# Designing a nanobody against UPF0125 protein HND53_11910

The target is UPF0125 protein HND53_11910 from Pseudomonadota: MEPNETISVEVIYIEPNSENSLKLDLVKGSNIEQAIKTSGLLDCFPEIDLSVNKVGIFSKIQTLDTILQSGDRVEIYRPLLADPKEARRQRAKKK

The starting nanobody, numbered sequentially along its chain: QVQLVESGGGSVQAGGSLRLSCAASGQTDSIKTFGWFRQAPGKEREGVAALERSDGTTYYADSVKGRFTVSLDNAKNTVYLQMNSLKPEDTALYYCAAVGAYLENPFNLRLYMYWGQGTQVTVSA

The predicted pose of the binder on its target:
């Protein structure tokens, strides 16, 4: 069953080696949480936890229930780390 | 949800040709991008070719441009990789992959959700 109207959005997990952007079609009225779940990024990056990771659109923090418009870029941010040594260690673990 | 099965691998002399097939089954309507990847012994898996389902846009690694062609038969849910002018360095395990999105980098293997088990291609000098 084809949706009557769709939007096209980009979803990216922001990290140092950021070639993980993808573009998907969603039903008009979809929100950030739906975009992230539909993208498959939670499977690709199991460290993402939407109760911890902040999300946003074009570098502005948003809530998961924010309604998207076509052309939006949904961003998942890494948790803020206060300790630079811990941030380096987490990057090394991903390698 | 989606299963991919490759076939068509084998042994061939340098200069020869092979055609790989990748049959998709299950909830295939969700697939937007197909990719072909390969892994030679001792090397990392690398992108070879990719195809966007909506308009048939194709992408090729520089090492295979002009020799390999990716195509899709939507009626059979089967993507093909025609490999011509094969060289010994093309020897690898070839994988079919698929994802429900269009990728900024279609060779980013980490973003492909579905993978086949691979089919071996061996090219003799």
């Amino acid at each position: 069953m084809e949706p009557n109207e769709t939007i096209s959005v980009e979803v990216i997990y922001i990290e140092p080696n950021s070639e993980n952007s993808l573009k998907l079609d969603l039903v008009k009225g979809s929100n950030i949480e739906q975009a992230i779940k539909t993208s498959g990024l939670l499977d690709c990056f199991p460290e993402i936890d939407l109760s911890v990771n902040k999300v946003g659109i074009f570098s502005k923090i948003q809530t998961l229930d924010t309604i998207l418009q076509s052309g939006d870029r949904v961003e998942i941010y890494r948790p803020l780390l206060a300790d630079p040594k811990e941030a380096r260690r987490q990057r090394a673990k991903k390698k | 949800q989606v299963q991919l099965v490759e076939s068509g691998g084998g042994s061939v002399q340098a200069g020869g040709s092979l055609r790989l097939s990748c049959a998709a089954s299950g909830q295939t309507d969700s697939i937007k991008t197909f990719g072909w990847f390969r892994q030679a012994p001792g090397k990392e898996r690398e992108g070879v070719a990719a195809l966007e389902r909506s308009d048939g846009t194709t992408y090729y690694a520089d090492s295979v441009k002009g020799r390999f062609t990716v195509s899709l038969d939507n009626a059979k849910n089967t993507v093909y990789l025609q490999m011509n002018s094969l060289k010994p360095e093309d020897t690898a395990l070839y994988y079919c992959a698929a994802v429900g999105a269009y990728l900024e980098n279609p060779f980013n293997l980490r973003l492909y959700m579905y993978w086949g088990q691979g089919t071996q291609v061996t090219v003799s000098a």

All structures and binding outcomes here are computer predictions, not measurements.

## The flanks of CDR3

Q: In the binder's CDR3, G100 has no steady contact, and M113 grazes the target's G40 and D43. Does G100N+M113P leave predicted affinity intact?

A: It actually rises greatly, and this design becomes the baseline. N100 hydrogen-bonds to the backbone of target T38, and P113 packs against G40 and C44. Binder R110 gains a salt bridge with target E15, while binder E104 leaves the like-charged target E10 and loses its hold on S21. Replacing flexible residues may steady the loop, though neither mutation can be credited alone.

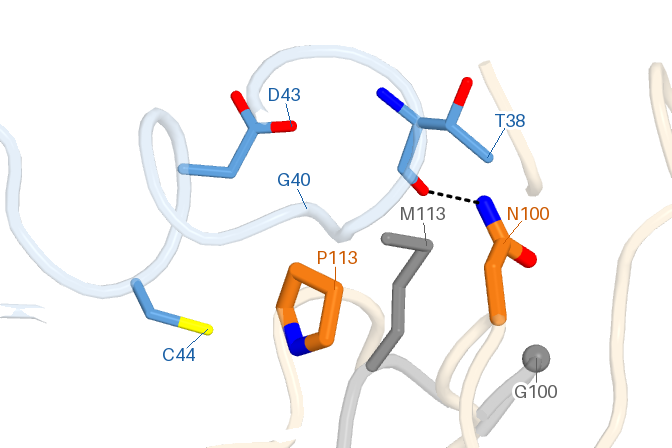
G100N+M113P beside target T38, G40, D43 and C44, with old side chains gray, new ones orange and target residues blue. In every panel, a dashed line is a polar contact in that particular model; the description keeps to bonds found in a majority of the models.

Q: Binder N100 bonds to target T38, while R110 pairs with E15 and rests on F45. Is N100I+R110L predicted to bind more tightly than the baseline?

A: No; modelled binding is far weaker, with no reliable pose. Hydrocarbon side chains can supply neither the hydrogen bond nor the salt bridge, and either loss could be responsible.

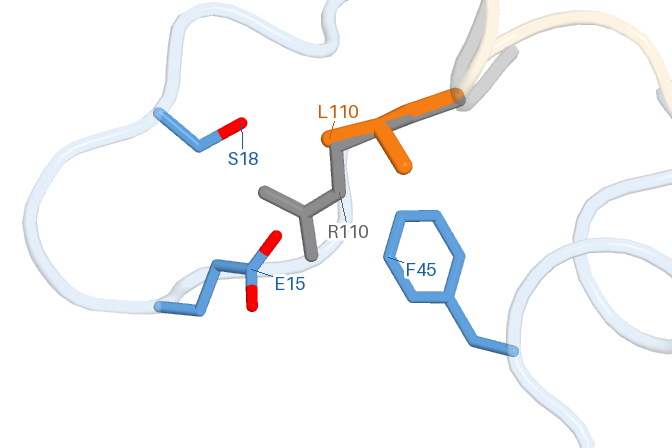
R110L, laid onto the earlier design's pose, with target E15, S18 and F45.

## CDR3 along the target's strand and helix

Q: Binder Y102 shares a backbone hydrogen bond with target K23, and L111 lies against N20, L22 and F45. What's the predicted outcome of Y102T+L111Y?

A: An improvement, and a new baseline. T102 keeps the backbone bond, while Y111 extends its packing to target L41. Binder K32 gains a salt bridge with target D25, and binder E104 engages N20, although N108 lets go of E19. The larger ring plausibly covers this hydrophobic patch better, but threonine, which suits extended backbones, may also contribute.

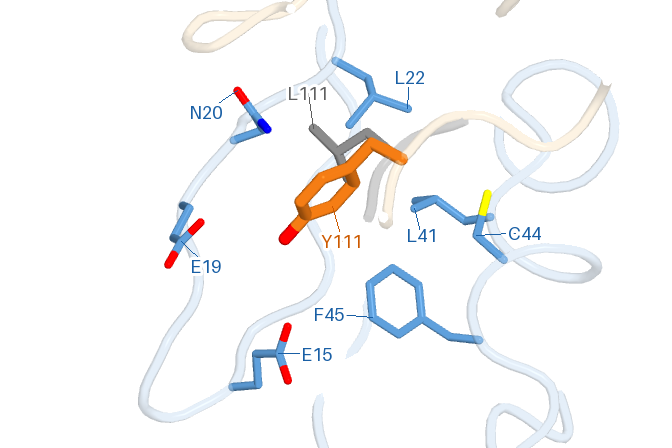
L111Y among target N20, L22, L41 and F45.

Q: Binder E104 and N105 both bond to target N20 through their backbones; E104 also packs there and hydrogen-bonds to S21. Where does E104L+N105S stand in predicted binding?

A: Far behind the baseline. The backbone bonds survive and binder Y111 gains a hydrogen bond to target S18, but L104 lacks the S21 bond and the packing on N20. This polar stretch may suit leucine poorly, or N105 may help shape the loop.

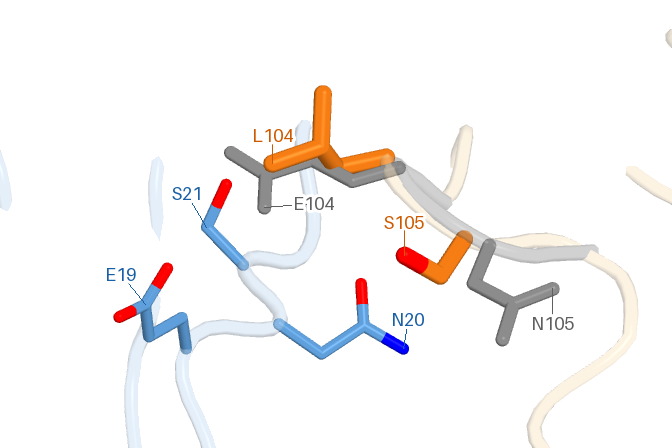
E104L+N105S beside target E19, N20 and S21.

Q: Binder Y112 only brushes target C44. Is Y112N expected to outperform the baseline?

A: No, it underperforms badly, and no dependable pose emerges. So faint a contact doesn't explain this; perhaps the ring supports CDR3 itself.

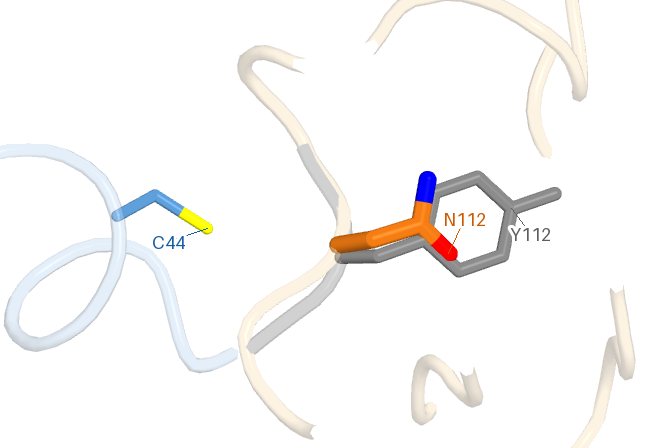
Y112N near target C44.

Q: Binder P113 sits against target G40 and C44. Is P113S predicted to bind more tightly or more loosely?

A: Much more loosely. S113 merely skims target S39, G40 and C44. Binder E104 trades packing on target N20 for bonds to S21, and binder N108 bonds to S18. Proline probably provides a snug nonpolar surface and a stiff backbone that serine cannot match.

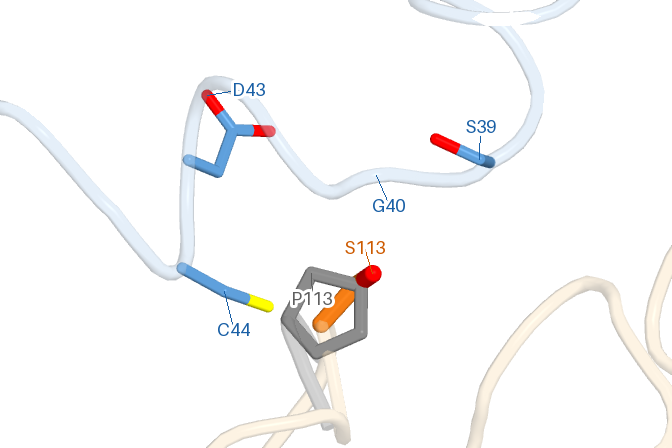
P113S near target S39, G40, D43 and C44.

Q: Binder L103 packs against target L22. Does L103F leave predicted affinity intact?

A: It actually increases, so F103 joins the baseline. The ring contacts both L22 and N20 of the target, while binder E104 stops packing on N20. A broad, flat side chain seems to cover this surface better than leucine.

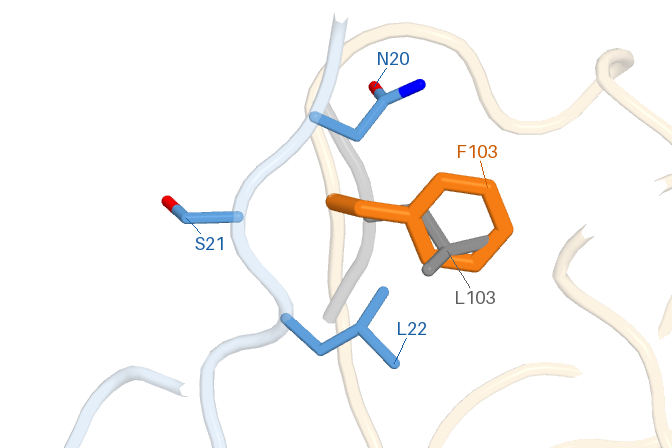
L103F beside target N20, S21 and L22.

## The target's hydrophobic patch and its polar rim

Q: Binder R110 engages target E15 and F45, and Y111 spans N20, L22, L41 and F45. Is R110L+Y111S predicted to bind more tightly?

A: No; computed binding is much weaker, and the complex has no trustworthy arrangement. The charge and the ring disappear together, so their likely costs can't be separated.

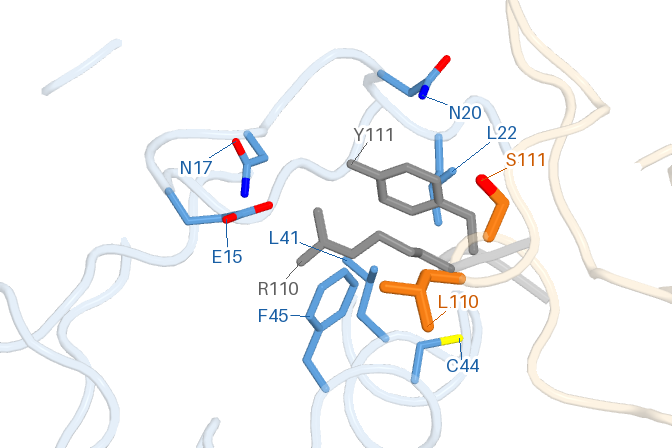
R110L+Y111S, laid onto the earlier design's pose, with target E15, N20, L22, L41 and F45.

Q: Binder T102 and E104 use their backbones to bond to target K23 and N20, respectively. What's the predicted outcome of T102I+E104R?

A: A large reduction. I102 retains its bond, but R104 only grazes target E19 and N20. Arginine forms no salt bridge despite the nearby glutamate. The charge reversal may displace the loop, though isoleucine could share the blame.

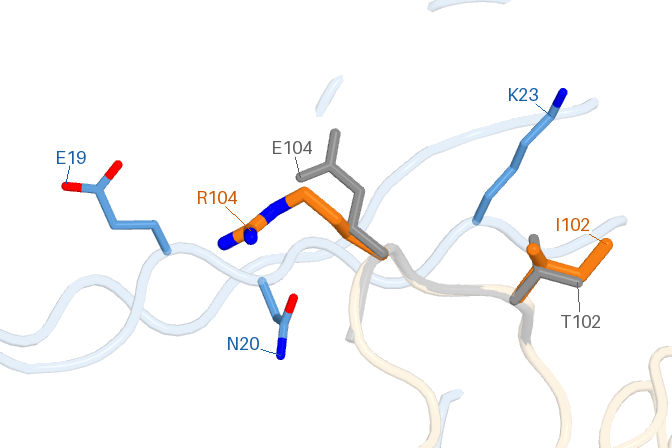
T102I+E104R near target E19, N20 and K23.

Q: Binder F103 and Y111 both cover target N20 and L22, with Y111 also reaching L41 and F45. Where does F103G+Y111V stand in the predictions?

A: Far behind the baseline. G103 hardly meets the target, and V111 keeps N20 and L22 but falls short of L41 and F45. Binder E104 and N105 lose their bonds to target N20, while N108 regains E19. Shrinking both side chains probably uncovers the patch and loosens the loop between them.

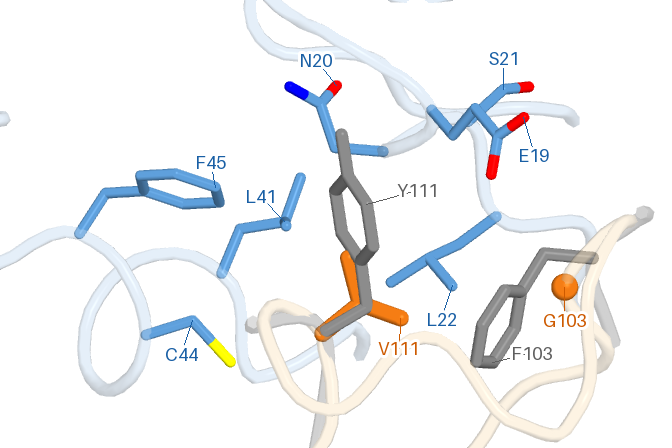
F103G+Y111V against target N20, S21, L22, L41 and F45.

Q: Binder Y111 covers the target's L22, L41 and F45 patch, and P113 meets G40 and C44. Is Y111L+P113M expected to outperform the baseline?

A: No, it falls far short, without a credible pose. Both positions revert to their starting residues, which suggests that hydrophobic character alone is insufficient and shape matters at one or both.

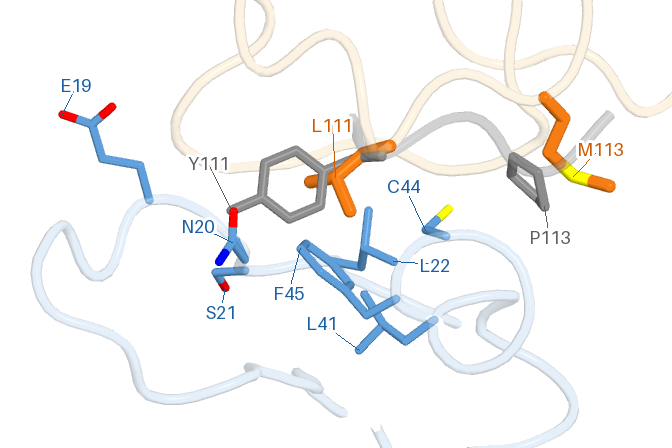
Y111L+P113M with target N20, L22, L41, C44 and F45.

Q: Binder F103 rests on target N20 and L22. Is F103E predicted to bind more tightly or more loosely?

A: Far more loosely. E103 still packs on L22 and now hydrogen-bonds to N20, and binder E104 adds a backbone bond with target S21. These bonds apparently cannot repay losing the ring and placing a charge against leucine.

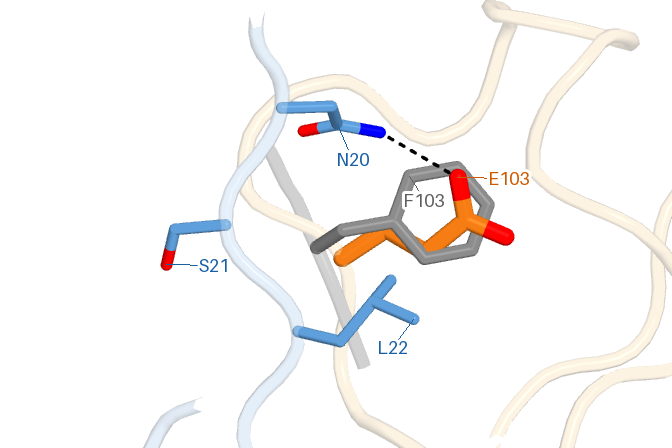
F103E beside target N20, S21 and L22.

## The edges of the interface

Q: Binder Y112 makes glancing contact with target C44. Does Y112F leave predicted affinity intact?

A: Yes, it is about the same, and the baseline keeps Y112. F112 brushes C44 too. Binder R110 and Y111 gain bonds to the backbones of target N17 and E19, respectively, while binder N105 loses its bond to N20. Set beside Y112N, this suggests that the ring matters and the hydroxyl is dispensable.

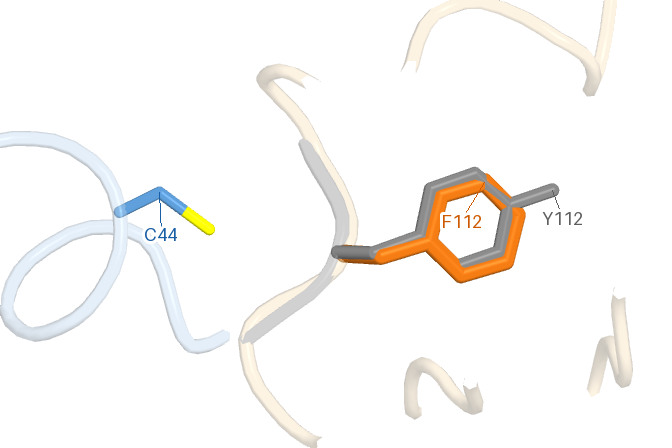
Y112F near target C44.

Q: Binder R110 holds target E15 and F45, and P113 lies against G40 and C44. Is R110M+P113F predicted to bind more tightly?

A: No; modelled binding is far weaker, and the binder finds no convincing placement. Methionine has length but no charge for E15, and phenylalanine may crowd the target's helix. Either could be the cause.

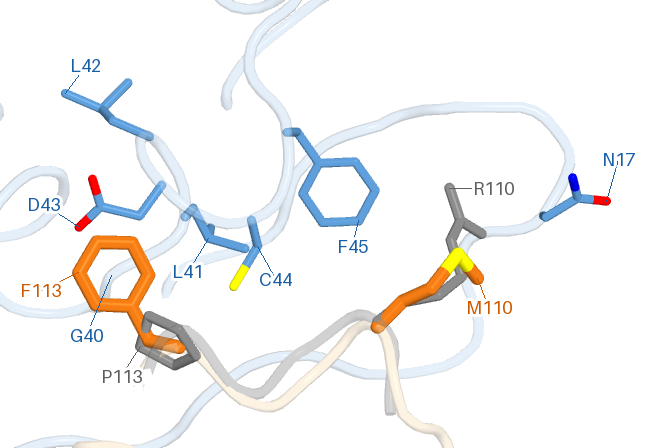
R110M+P113F with target N17, G40, C44 and F45.

Q: Binder K32, in CDR1, forms a salt bridge with target D25, while N108 lightly touches E19 and N20. What's the predicted outcome of K32N+N108Y?

A: A large reduction. N32 has no lasting contact and Y108 just grazes target N20, although binder Y111 gains a bond to that residue's backbone. The lost salt bridge is a plausible cause, but the bulk at 108 may also hurt.

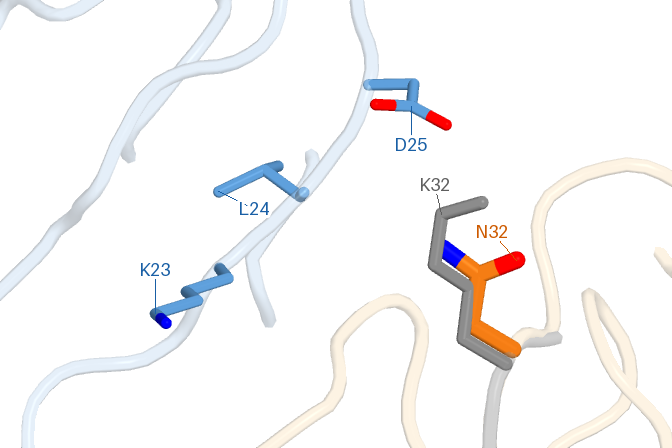
K32N beside target K23, L24 and D25.

Q: Binder E104 bonds through its backbone to target N20, and R110 engages E15 and F45. Where does E104R+R110N stand in predicted binding?

A: Far behind the baseline, with its pose uncertain. Asparagine is short and neutral, and an arginine at 104 apparently cannot stand in for the one at 110. Every design replacing R110 fares poorly, but each also carries another mutation.

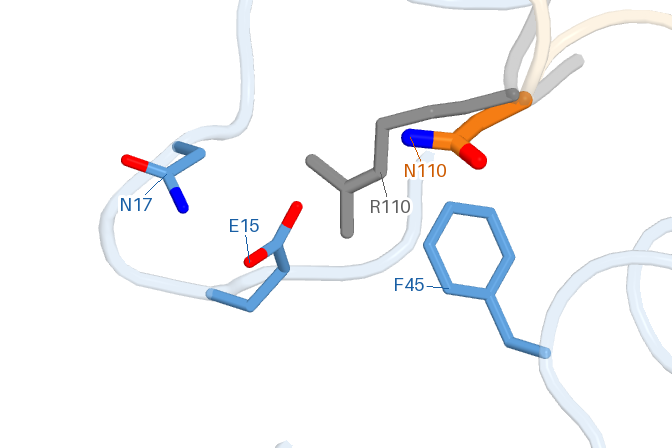
R110N, laid onto the earlier design's pose, with target E15, N17 and F45.

## What the target wants

The best design carries G100N+Y102T+L103F+L111Y+M113P and is predicted to bind far better than the start, with a confidently modelled interface: QVQLVESGGGSVQAGGSLRLSCAASGQTDSIKTFGWFRQAPGKEREGVAALERSDGTTYYADSVKGRFTVSLDNAKNTVYLQMNSLKPEDTALYYCAAVNATFENPFNLRYYPYWGQGTQVTVSA

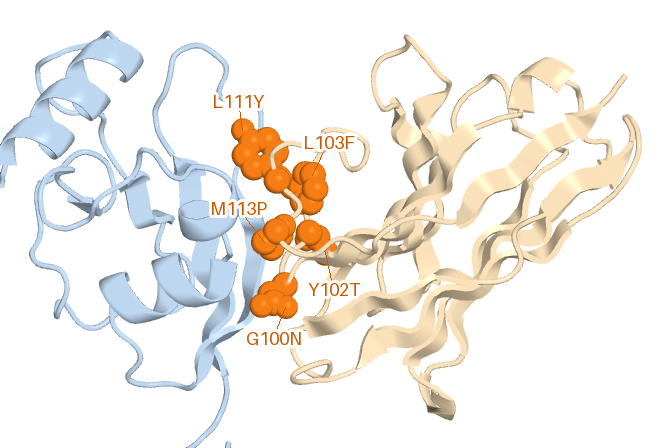
The final complex, with the target pale blue, the binder pale orange and side chains that differ from the start as orange spheres.

The predictions favor aromatic side chains over the target's hydrophobic patch: binder F103 on N20 and L22, and Y111 reaching across to L41 and F45. They favor proline at binder 113 against target G40 and C44, and an aromatic ring at 112, probably for loop support. Single mutations back the choices at 103, 112 and 113; the other preferences rest on paired changes.

Around this core, the favored design places positive charges, binder R110 and K32, opposite target E15 and D25. Binder N100 bonds to the backbone of target T38, and A101 packs on L22. The backbone of binder T102 holds target K23, while those of E104 and N105 hold N20.

The predictions argue against shrinking the rings, putting a negative charge at 103, replacing P113 or E104, and removing the salt bridges. Extra hydrogen bonds do not appear to compensate for lost packing.